Side-chain substitutions in a minibinder directed at a universal stress protein

The target was a universal stress protein from Alphaproteobacteria, modelled with the sequence: MTDVVKKVYDTEDDNQRIFLVVVDNSEEMLVALRFACMRAKSLGGRVALFRDIEPSDYHHWAAVSDLMQQEAREAAEERLNELAQEVVELSGQIPALYIRAGPIEEELIALINEEPTISVLVLAASASKDGPGPLVSHLIGKGTNSCRIPITIVPGNLSASQIDALA

The starting design was a minibinder of 73 residues: MTLRATVELSKDDEEFGENAWVAEIRLIVPGTPEEDDPIVYFIPPGADEPTREELLELLRENFSDNVEFEIVN

Predicted starting complex, target first:
């Protein structure tokens, strides 16, 4: 197989911009998702969805039974599949889906390093008076030294019309 | 048709370590309060200060072509 054929396949994949969204239970996550979907639509790119199964959500994850671990993974898959339908409607393309187990900050950075096609991380800051949220706060403080891609943080209270105009 | 936004570029050692560059983007909308929260764009650590042209190129990856940026500072 010649270098030209390898370049064509890799170049087509490398030319597609992939916008990573972290899926959690917050309302502002949906703002980040819409922003990423609109950007992907405009550029002919894709959205990637990342869901973490944190040990802290289950307290002693390493000691939790195989059944509880499987139930957590199945719930994450169901949630990602529901969001994937919305991503297709908004962006026109099927998202890449990632589920990881472990501390969310470490697993997020590890995913970004493992998947060189991921181009931008999109997060939303909570409008809460308690701050922008734990992941955003961590990344702003000390987590970004390991992040090779730019991070876009949108205000979590943007309306759909504001997002559609900006993205 | 064309939206306008201000872009303020700054450096903040506390957010991204010693060489982090941060762009704050605010829409210019008549009647919009000046205290609206910006969109914050973090440039990966270790990058030099982007030139105006480099900053505009980075912003085109993140925003509609219909947005005109007015870089302040």
């Amino acid at each position: 197989m010649t270098d030209v054929v390898k370049k064509v396949y890799d170049t087509e994949d490398d030319n597609q911009r992939i916008f990573l969204v972290v899926v959690d239970n917050s309302e502002e996550m949906l703002v980040a998702l819409r922003f990423a979907c609109m950007r992907a639509k405009s550029l002919g790119g894709r959205v990637a969805l990342f869901r973490d199964i944190e040990p802290s959500d289950y307290h002693h994850w390493a000691a939790v039974s195989d059944l509880m671990q499987q139930e957590a993974r199945e719930a994450a898959e169901e949630r990602l599949n529901e969001l994937a339908q919305e991503v297709v409607e908004l962006s026109g393309q099927i998202p890449a889906l990632y589920i990881r187990a472990g501390p969310i900050e470490e697993e997020l950075i590890a995913l970004i390093n493992e998947e060189p096609t991921i181009s931008v991380l999109v997060l939303a800051a909570s409008a809460s008076k308690d701050g922008p949220g734990p992941l955003v706060s961590h990344l702003i403080g000390k987590g970004t030294n390991s992040c090779r891609i730019p991070i876009t943080i949108v205000p979590g209270n943007l309306s759909a019309s504001q997002i559609d105009a900006l993205a | 048709m064309t939206l306008r936004a201000t872009v303020e570029l700054s450096k903040d050692d506390e957010e991204f370590g010693e060489n982090a560059w941060v762009a704050e983007i605010r829409l210019i909308v008549p009647g919009t309060p000046e205290e609206d929260d910006p969109i914050v764009y973090f440039i990966p650590p270790g990058a030099d200060e982007p030139t105006r042209e480099e900053l505009l190129e980075l912003l085109r990856e993140n925003f509609s072509d219909n947005v005109e940026f007015e870089i302040v500072n």

The site centred on the target strand from Ile151 to Pro155 and the loop preceding it, which included Ile140, Asn145 and Pro150. Target helices added Phe35, Arg39 and Leu166 to this largely nonpolar surface. In the starting design, the binder's third strand paired with the target strand through the backbones of Val40 and Phe42, while the end of its helix and the following loop met the target's helical residues.

Every structure described here was predicted, and every outcome was inferred from those predictions without any measurement. Each step altered the parent sequence, meaning the best design up to that point, and was compared with it. Below, residues belong to the binder unless assigned to the target.

1. The substitution E15G left the ranking essentially unchanged, and the parent sequence was kept. Neither glutamate nor glycine at this loop position held a steady contact with the target. Phe16 gained packing against target Ile140 and Asn62 a backbone hydrogen bond to target Arg39, without evident benefit.

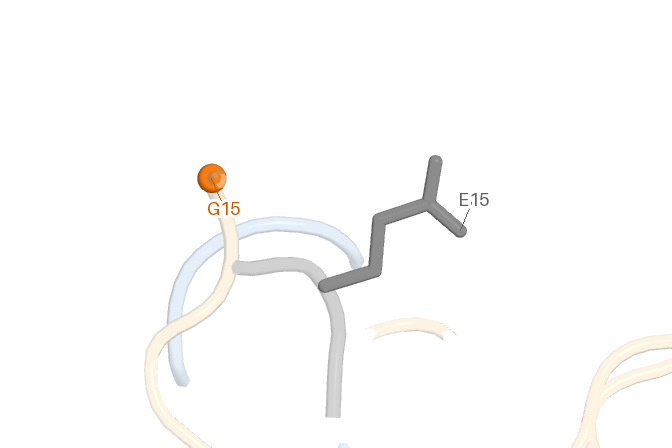
E15G, with the old binder laid onto the new pose, the old side chain gray and the new residue orange; target residues, blue in close-ups, were too distant to draw. These views use one predicted model apiece and draw its polar contacts as dashes; a bond that most other predictions lack is treated as absent in the text.

2. With S64N, the design ranked level with the parent sequence and was not retained. Asn64 preserved this loop's backbone hydrogen bond with target Leu166 and added packing against target Leu166 and Ala167. Nearby, Asn62 exchanged its hydrogen bond to target Thr152 for a backbone one to target Arg39. A bond between backbones plausibly accommodated either small polar side chain at position 64.

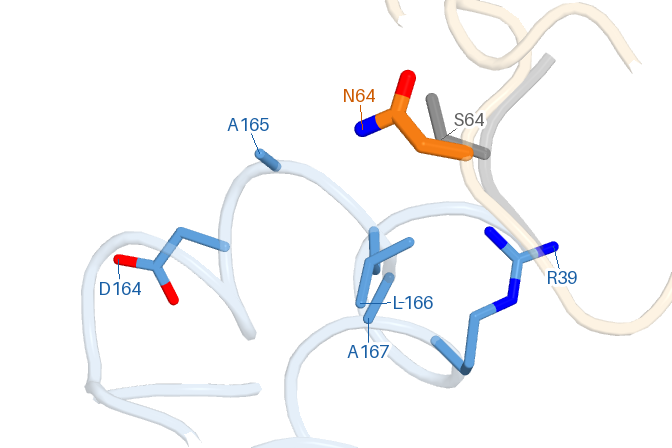
S64N beside target Arg39 and Asp164 to Ala167.

3. F42R and F63Y together produced no clear change in rank, so neither was kept. On the third strand, Phe42 had rested against target Ile140, Ile151 and Ile153. Arg42 retained the packing and backbone pairing with target Ile151 and hydrogen-bonded to the backbone of target Thr144, Cys147 and Ile149. Tyr63 stayed against target Phe35 but gave up the contacts Phe63 had made with target Leu166 and Arg39. New polar bonds may have offset the lost packing.

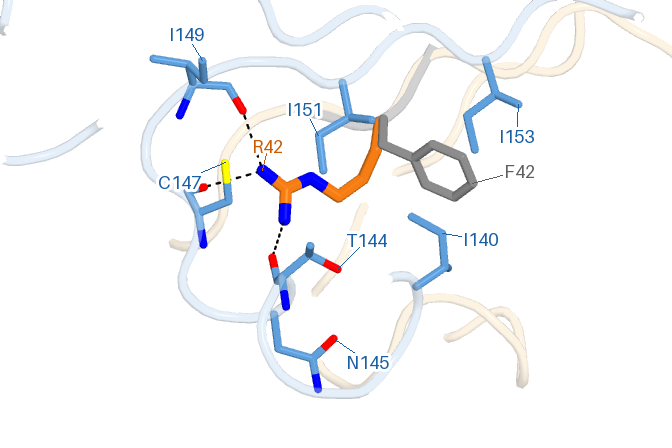
F42R among target Ile140, Thr144, Cys147, Ile149, Ile151 and Ile153.

4. The pair F42N and F63K ranked far lower and was discarded. The variant could not be placed reliably on the target, so its contacts were unknown. Both phenylalanines had covered nonpolar surface, Phe42 on the target's isoleucines and Phe63 on target Phe35 and Leu166. A short amide and a charged amine were probably poor replacements, although their effects could not be separated.

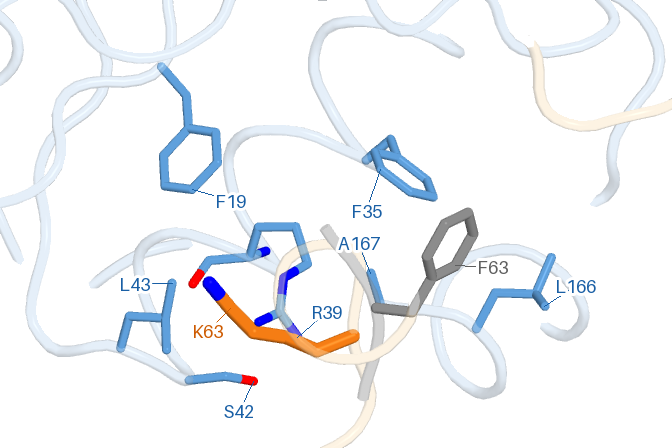
F63K laid onto the earlier design's pose, near target Phe35, Arg39, Leu43 and Leu166.

5. Combining F16H with P45Y gave about the same rank, and the parent sequence stood. Phe16 had only grazed target Ile140 and Asn145, whereas His16 lay against target Lys142. Tyr45 kept the proline's contact with target Asn145 but not that with target Thr144. Both loop positions appeared tolerant in this pose.

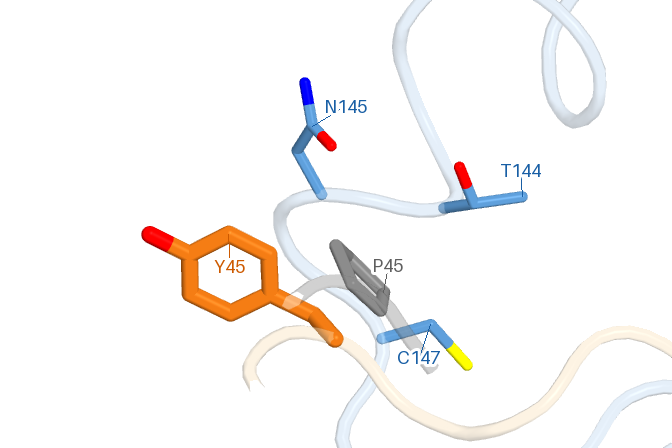
P45Y with target Thr144, Asn145 and Cys147.

6. D13N and V40Q, introduced together, ranked higher and gave the new parent sequence. Loop residue 13 had no steady target contact in either form, and Gln40 made the same backbone bond with target Ile153 as Val40. The pose shifted, however, bringing Phe16 onto target Pro132 and Asn19 onto target Lys142, while Pro45 moved from target Thr144 and Asn145 to target Ile140. Contacts at the substituted positions did not explain the gain, and neither substitution could be credited alone.

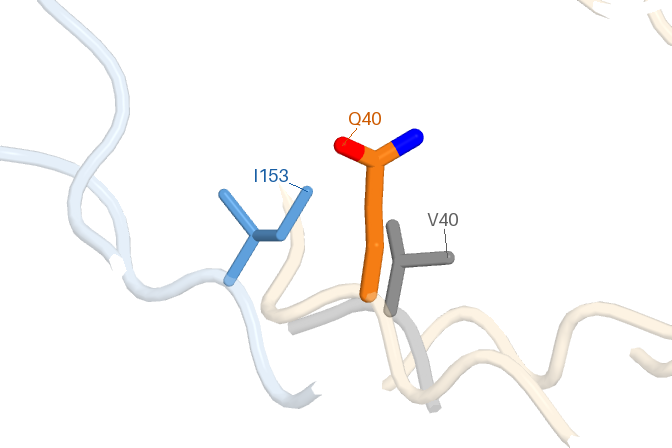
V40Q next to target Ile153.

7. The design carrying A20P and Y41H ranked higher, and both substitutions were carried forward. Tyr41 had lain against target Pro150; His41 instead packed against target Ile153 and took over the backbone bond previously made by residue 40. This suggested that the third strand had slipped by one residue along its partner. In the shifted pose, Gln40 hydrogen-bonded to target Thr152, Pro38 met target Leu158 and Phe16 reached target Ile153. Loop residue 20 remained peripheral, brushing target Asn145 instead of target Ile140. The new strand register may have fitted better, or proline may have stiffened its loop.

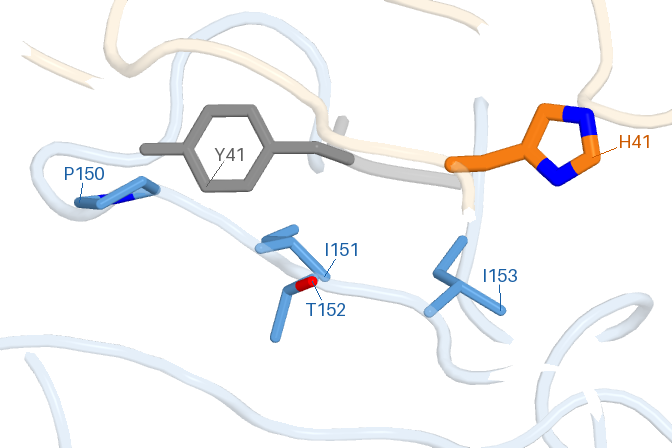
Y41H alongside target Pro150 to Ile153.

8. N66D made no appreciable difference to the rank and was not adopted. This loop residue had no persistent target contact as either amide or acid, so the added charge probably had little to interact with. Elsewhere, Leu3 gained contact with target Leu166.

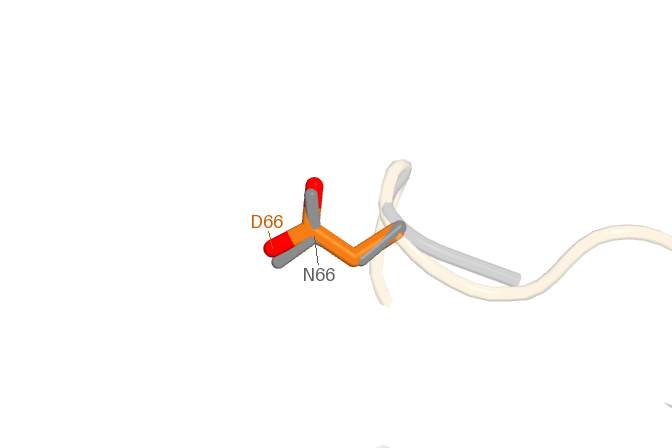
N66D, with no target residue near enough to be drawn.

9. With E61T and V67F, the design ranked lower and was set aside. Glu61, in the helix, had made backbone hydrogen bonds to target Arg17 and Arg39, whereas Thr61 only skimmed target Arg17 and Leu43. On the fourth strand, Val67 had rested on target Leu166, but Phe67 met target Ala167 instead. Pro38 also lost target Leu158. A β-branched threonine may have disturbed the helix, or the larger ring may have fitted poorly against the end of the target chain.

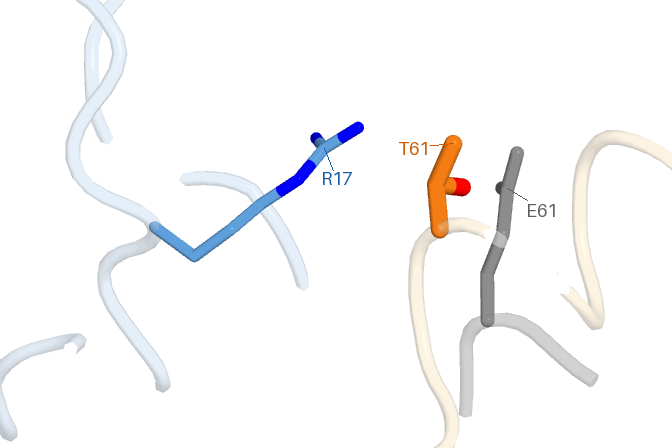
E61T beside target Arg17.

10. F16H, now tested alone, ranked on a par with the parent sequence, which was retained. Phe16 had been packed against target Val136, Ile140 and Ile153, while the more polar histidine made no lasting contact. Pro20 gained contact with target Ile140, so either this compensated or the phenylalanine had contributed less than its contacts implied.

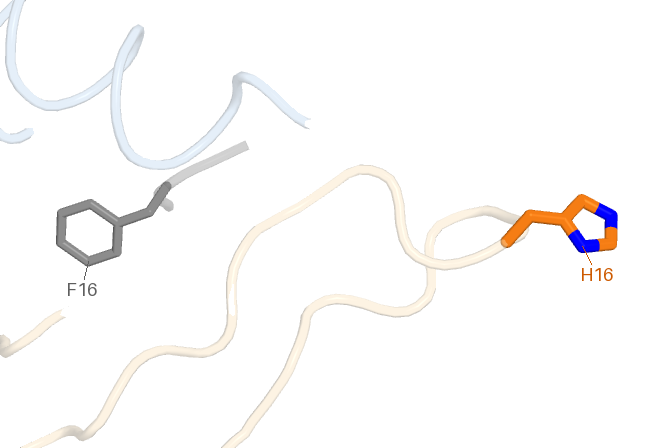
F16H, with the old binder laid onto the new pose and no target residue within drawing distance.

11. After E15D the rank was much as before, and the substitution was dropped. Shortening the acidic side chain removed a glancing contact with target Pro132, and Ala47 lost a backbone bond with target Asn145. As in step 1, position 15 seemed to matter little.

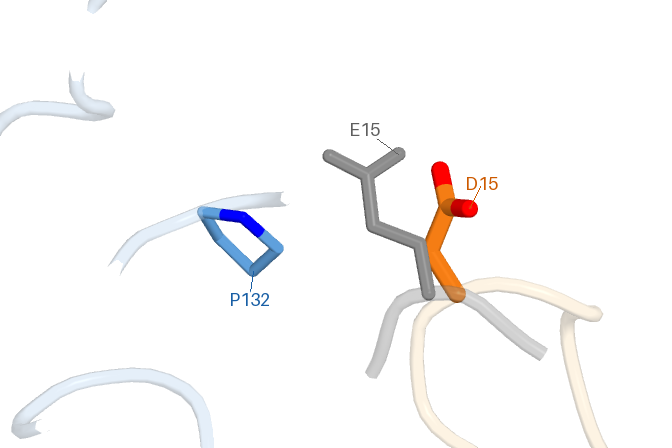
E15D near target Pro132.

12. E18S ranked neither clearly higher nor lower, leaving the parent sequence in place. Glu18 had lightly touched target Gly141 and Asn145, and serine did likewise while also brushing target Ile140. Such marginal loop contacts apparently required neither the length nor the charge of glutamate.

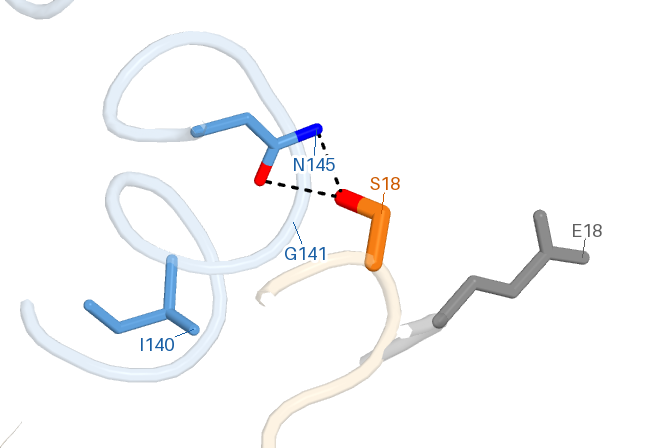
E18S with target Ile140, Gly141 and Asn145.

13. The single substitution N62K ranked far lower and was rejected. Asn62, at the end of the helix, had made only light contacts, but was surrounded by target Arg17, Phe35, Arg39, Val120 and Pro150. No dependable pose emerged for the variant. A long, positively charged side chain probably could not be accommodated in this confined space between two arginines.

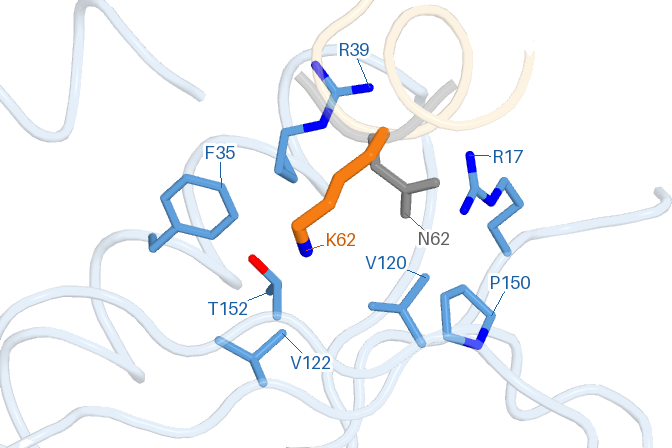
N62K laid onto the earlier design's pose, among target Arg17, Phe35, Arg39, Val120, Pro150 and Thr152.

14. P20A combined with F63A ranked far lower, and neither was kept. Phe63 had packed against target Phe35 and made a backbone hydrogen bond to target Arg39; Ala63 scarcely reached target Arg39 and Leu43. Ala20 lost the proline's faint contact with target Asn145, and the pose shifted, with Ile39 now against target Phe35. Removal of the aromatic ring seemed the likelier cause, although it was not tested separately.

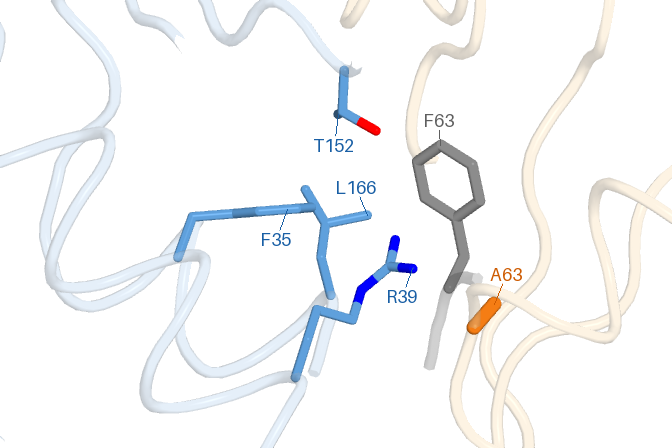
F63A facing target Phe35, Arg39, Thr152 and Leu166.

15. Q40V, which restored the original valine, ranked higher and entered the parent sequence. Gln40 had hydrogen-bonded to target Thr152 and lain along target Ile153, Val154 and Pro155, of which valine kept only the last. However, Phe63 gained packing against target Thr152 as Phe42 lost it, Leu3 reached target Leu166, and Asn62 formed a backbone bond to target Arg39. A compact, nonpolar residue suited to strands may have let its neighbours settle. This did not contradict step 6, where glutamine had arrived together with D13N and in the earlier register.

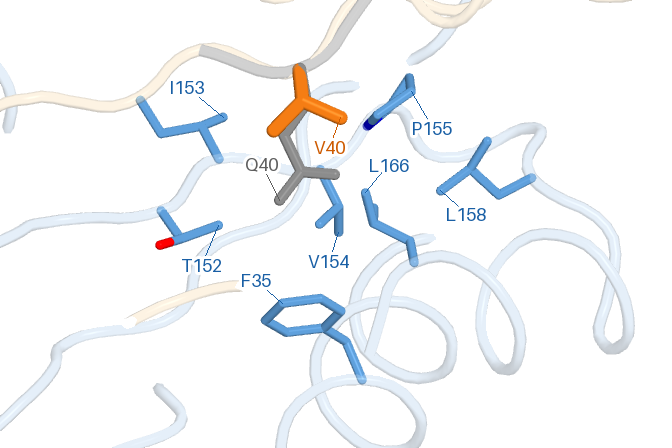
Q40V with target Phe35, Thr152 to Pro155, Leu158 and Leu166.

16. The variant with G46P and F63V ranked far lower and was abandoned. It adopted a different pose, in which Val63 kept the backbone bond to target Arg39 but none of the ring's packing against target Phe35, Thr152 and Leu166. Pro46 lost the backbone hydrogen bond that glycine had formed with target Cys147. Proline lacks an amide hydrogen and restricts loop geometry, while valine has a short reach, so either could have been responsible.

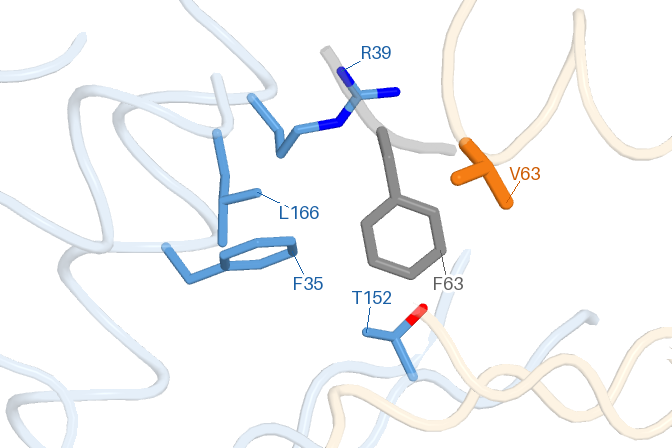
F63V opposite target Phe35, Arg39, Thr152 and Leu166.

17. A47L and S64D jointly left the rank about where it was and were not carried forward. Ala47 had contacted target Ser146, and the larger leucine met target Thr144 instead. Asp64 preserved both the backbone bond with target Leu166 and the packing against target Ala167, again suggesting that this loop position acted mainly through its main chain.

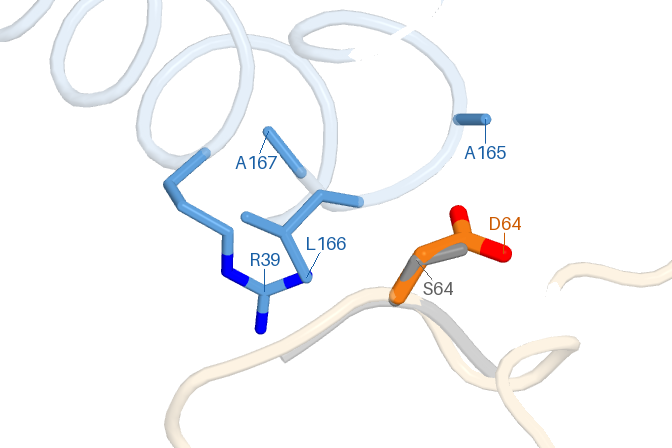
S64D beside target Arg39 and Ala165 to Ala167.

18. E18P ranked about equal to the parent sequence, which remained unchanged. Proline gave up the glutamate's slight contact with target Asn145. Together with step 12, this suggested that position 18 contributed little to the interface.

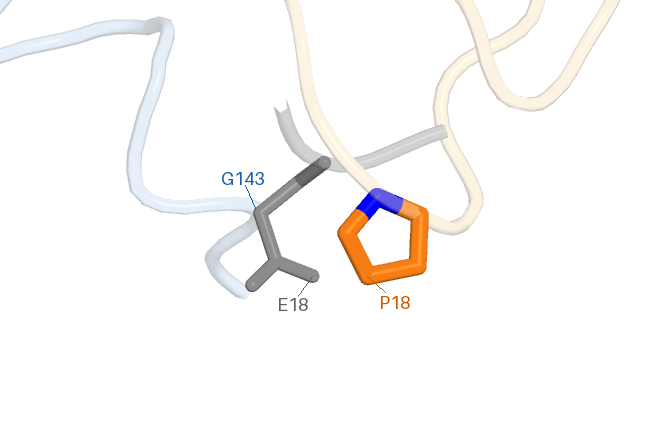
E18P near target Gly143, with the old binder laid onto the new pose.

The best design overall came from step 15 and differed from the start by D13N, A20P and Y41H. It ranked far higher than the starting design, and its interface was predicted with confidence. Its sequence was: MTLRATVELSKDNEEFGENPWVAEIRLIVPGTPEEDDPIVHFIPPGADEPTREELLELLRENFSDNVEFEIVN

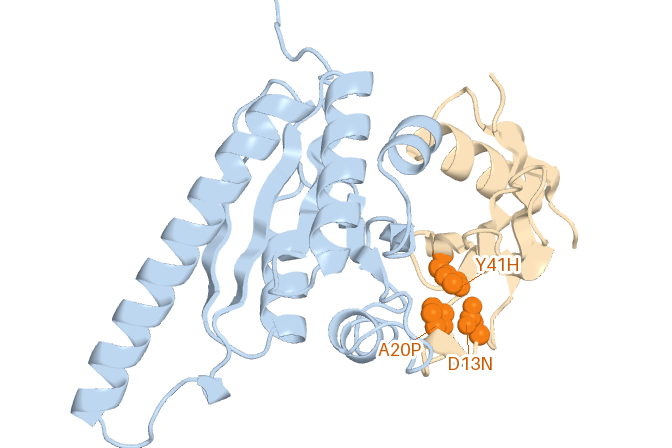
The final complex, with the target pale blue, the binder pale orange and the side chains that differ from the start as orange spheres.

Taken together, the predictions favored a binder that paired a strand with the target's and covered the adjoining nonpolar surface. His41 and Ile43 supplied backbone bonds and packing to target Ile153 and Ile151, respectively, and Gly46 extended the pairing to target Cys147. In this register, compact valine was preferred to glutamine at position 40, against target Pro155. Phe42 and Pro45 covered target Pro150, while the aliphatic Leu3, Leu27 and Val67 gathered around target Leu166.

At the end of the helix, the predictions favored an aromatic residue at position 63 against target Phe35. Tyrosine was tolerated, whereas designs with lysine, alanine or valine ranked far lower, although each of these variants carried a second substitution. Glu61, Asn62 and Phe63 made backbone bonds to target Arg39, and position 64 accepted serine, asparagine or aspartate. Lysine at position 62 was the clearest single choice to avoid, with proline at 46 and the pairing of Thr61 with Phe67 also suspect. Loop positions 15, 16, 18 and 66 tolerated every replacement tried, with little effect on predicted binding.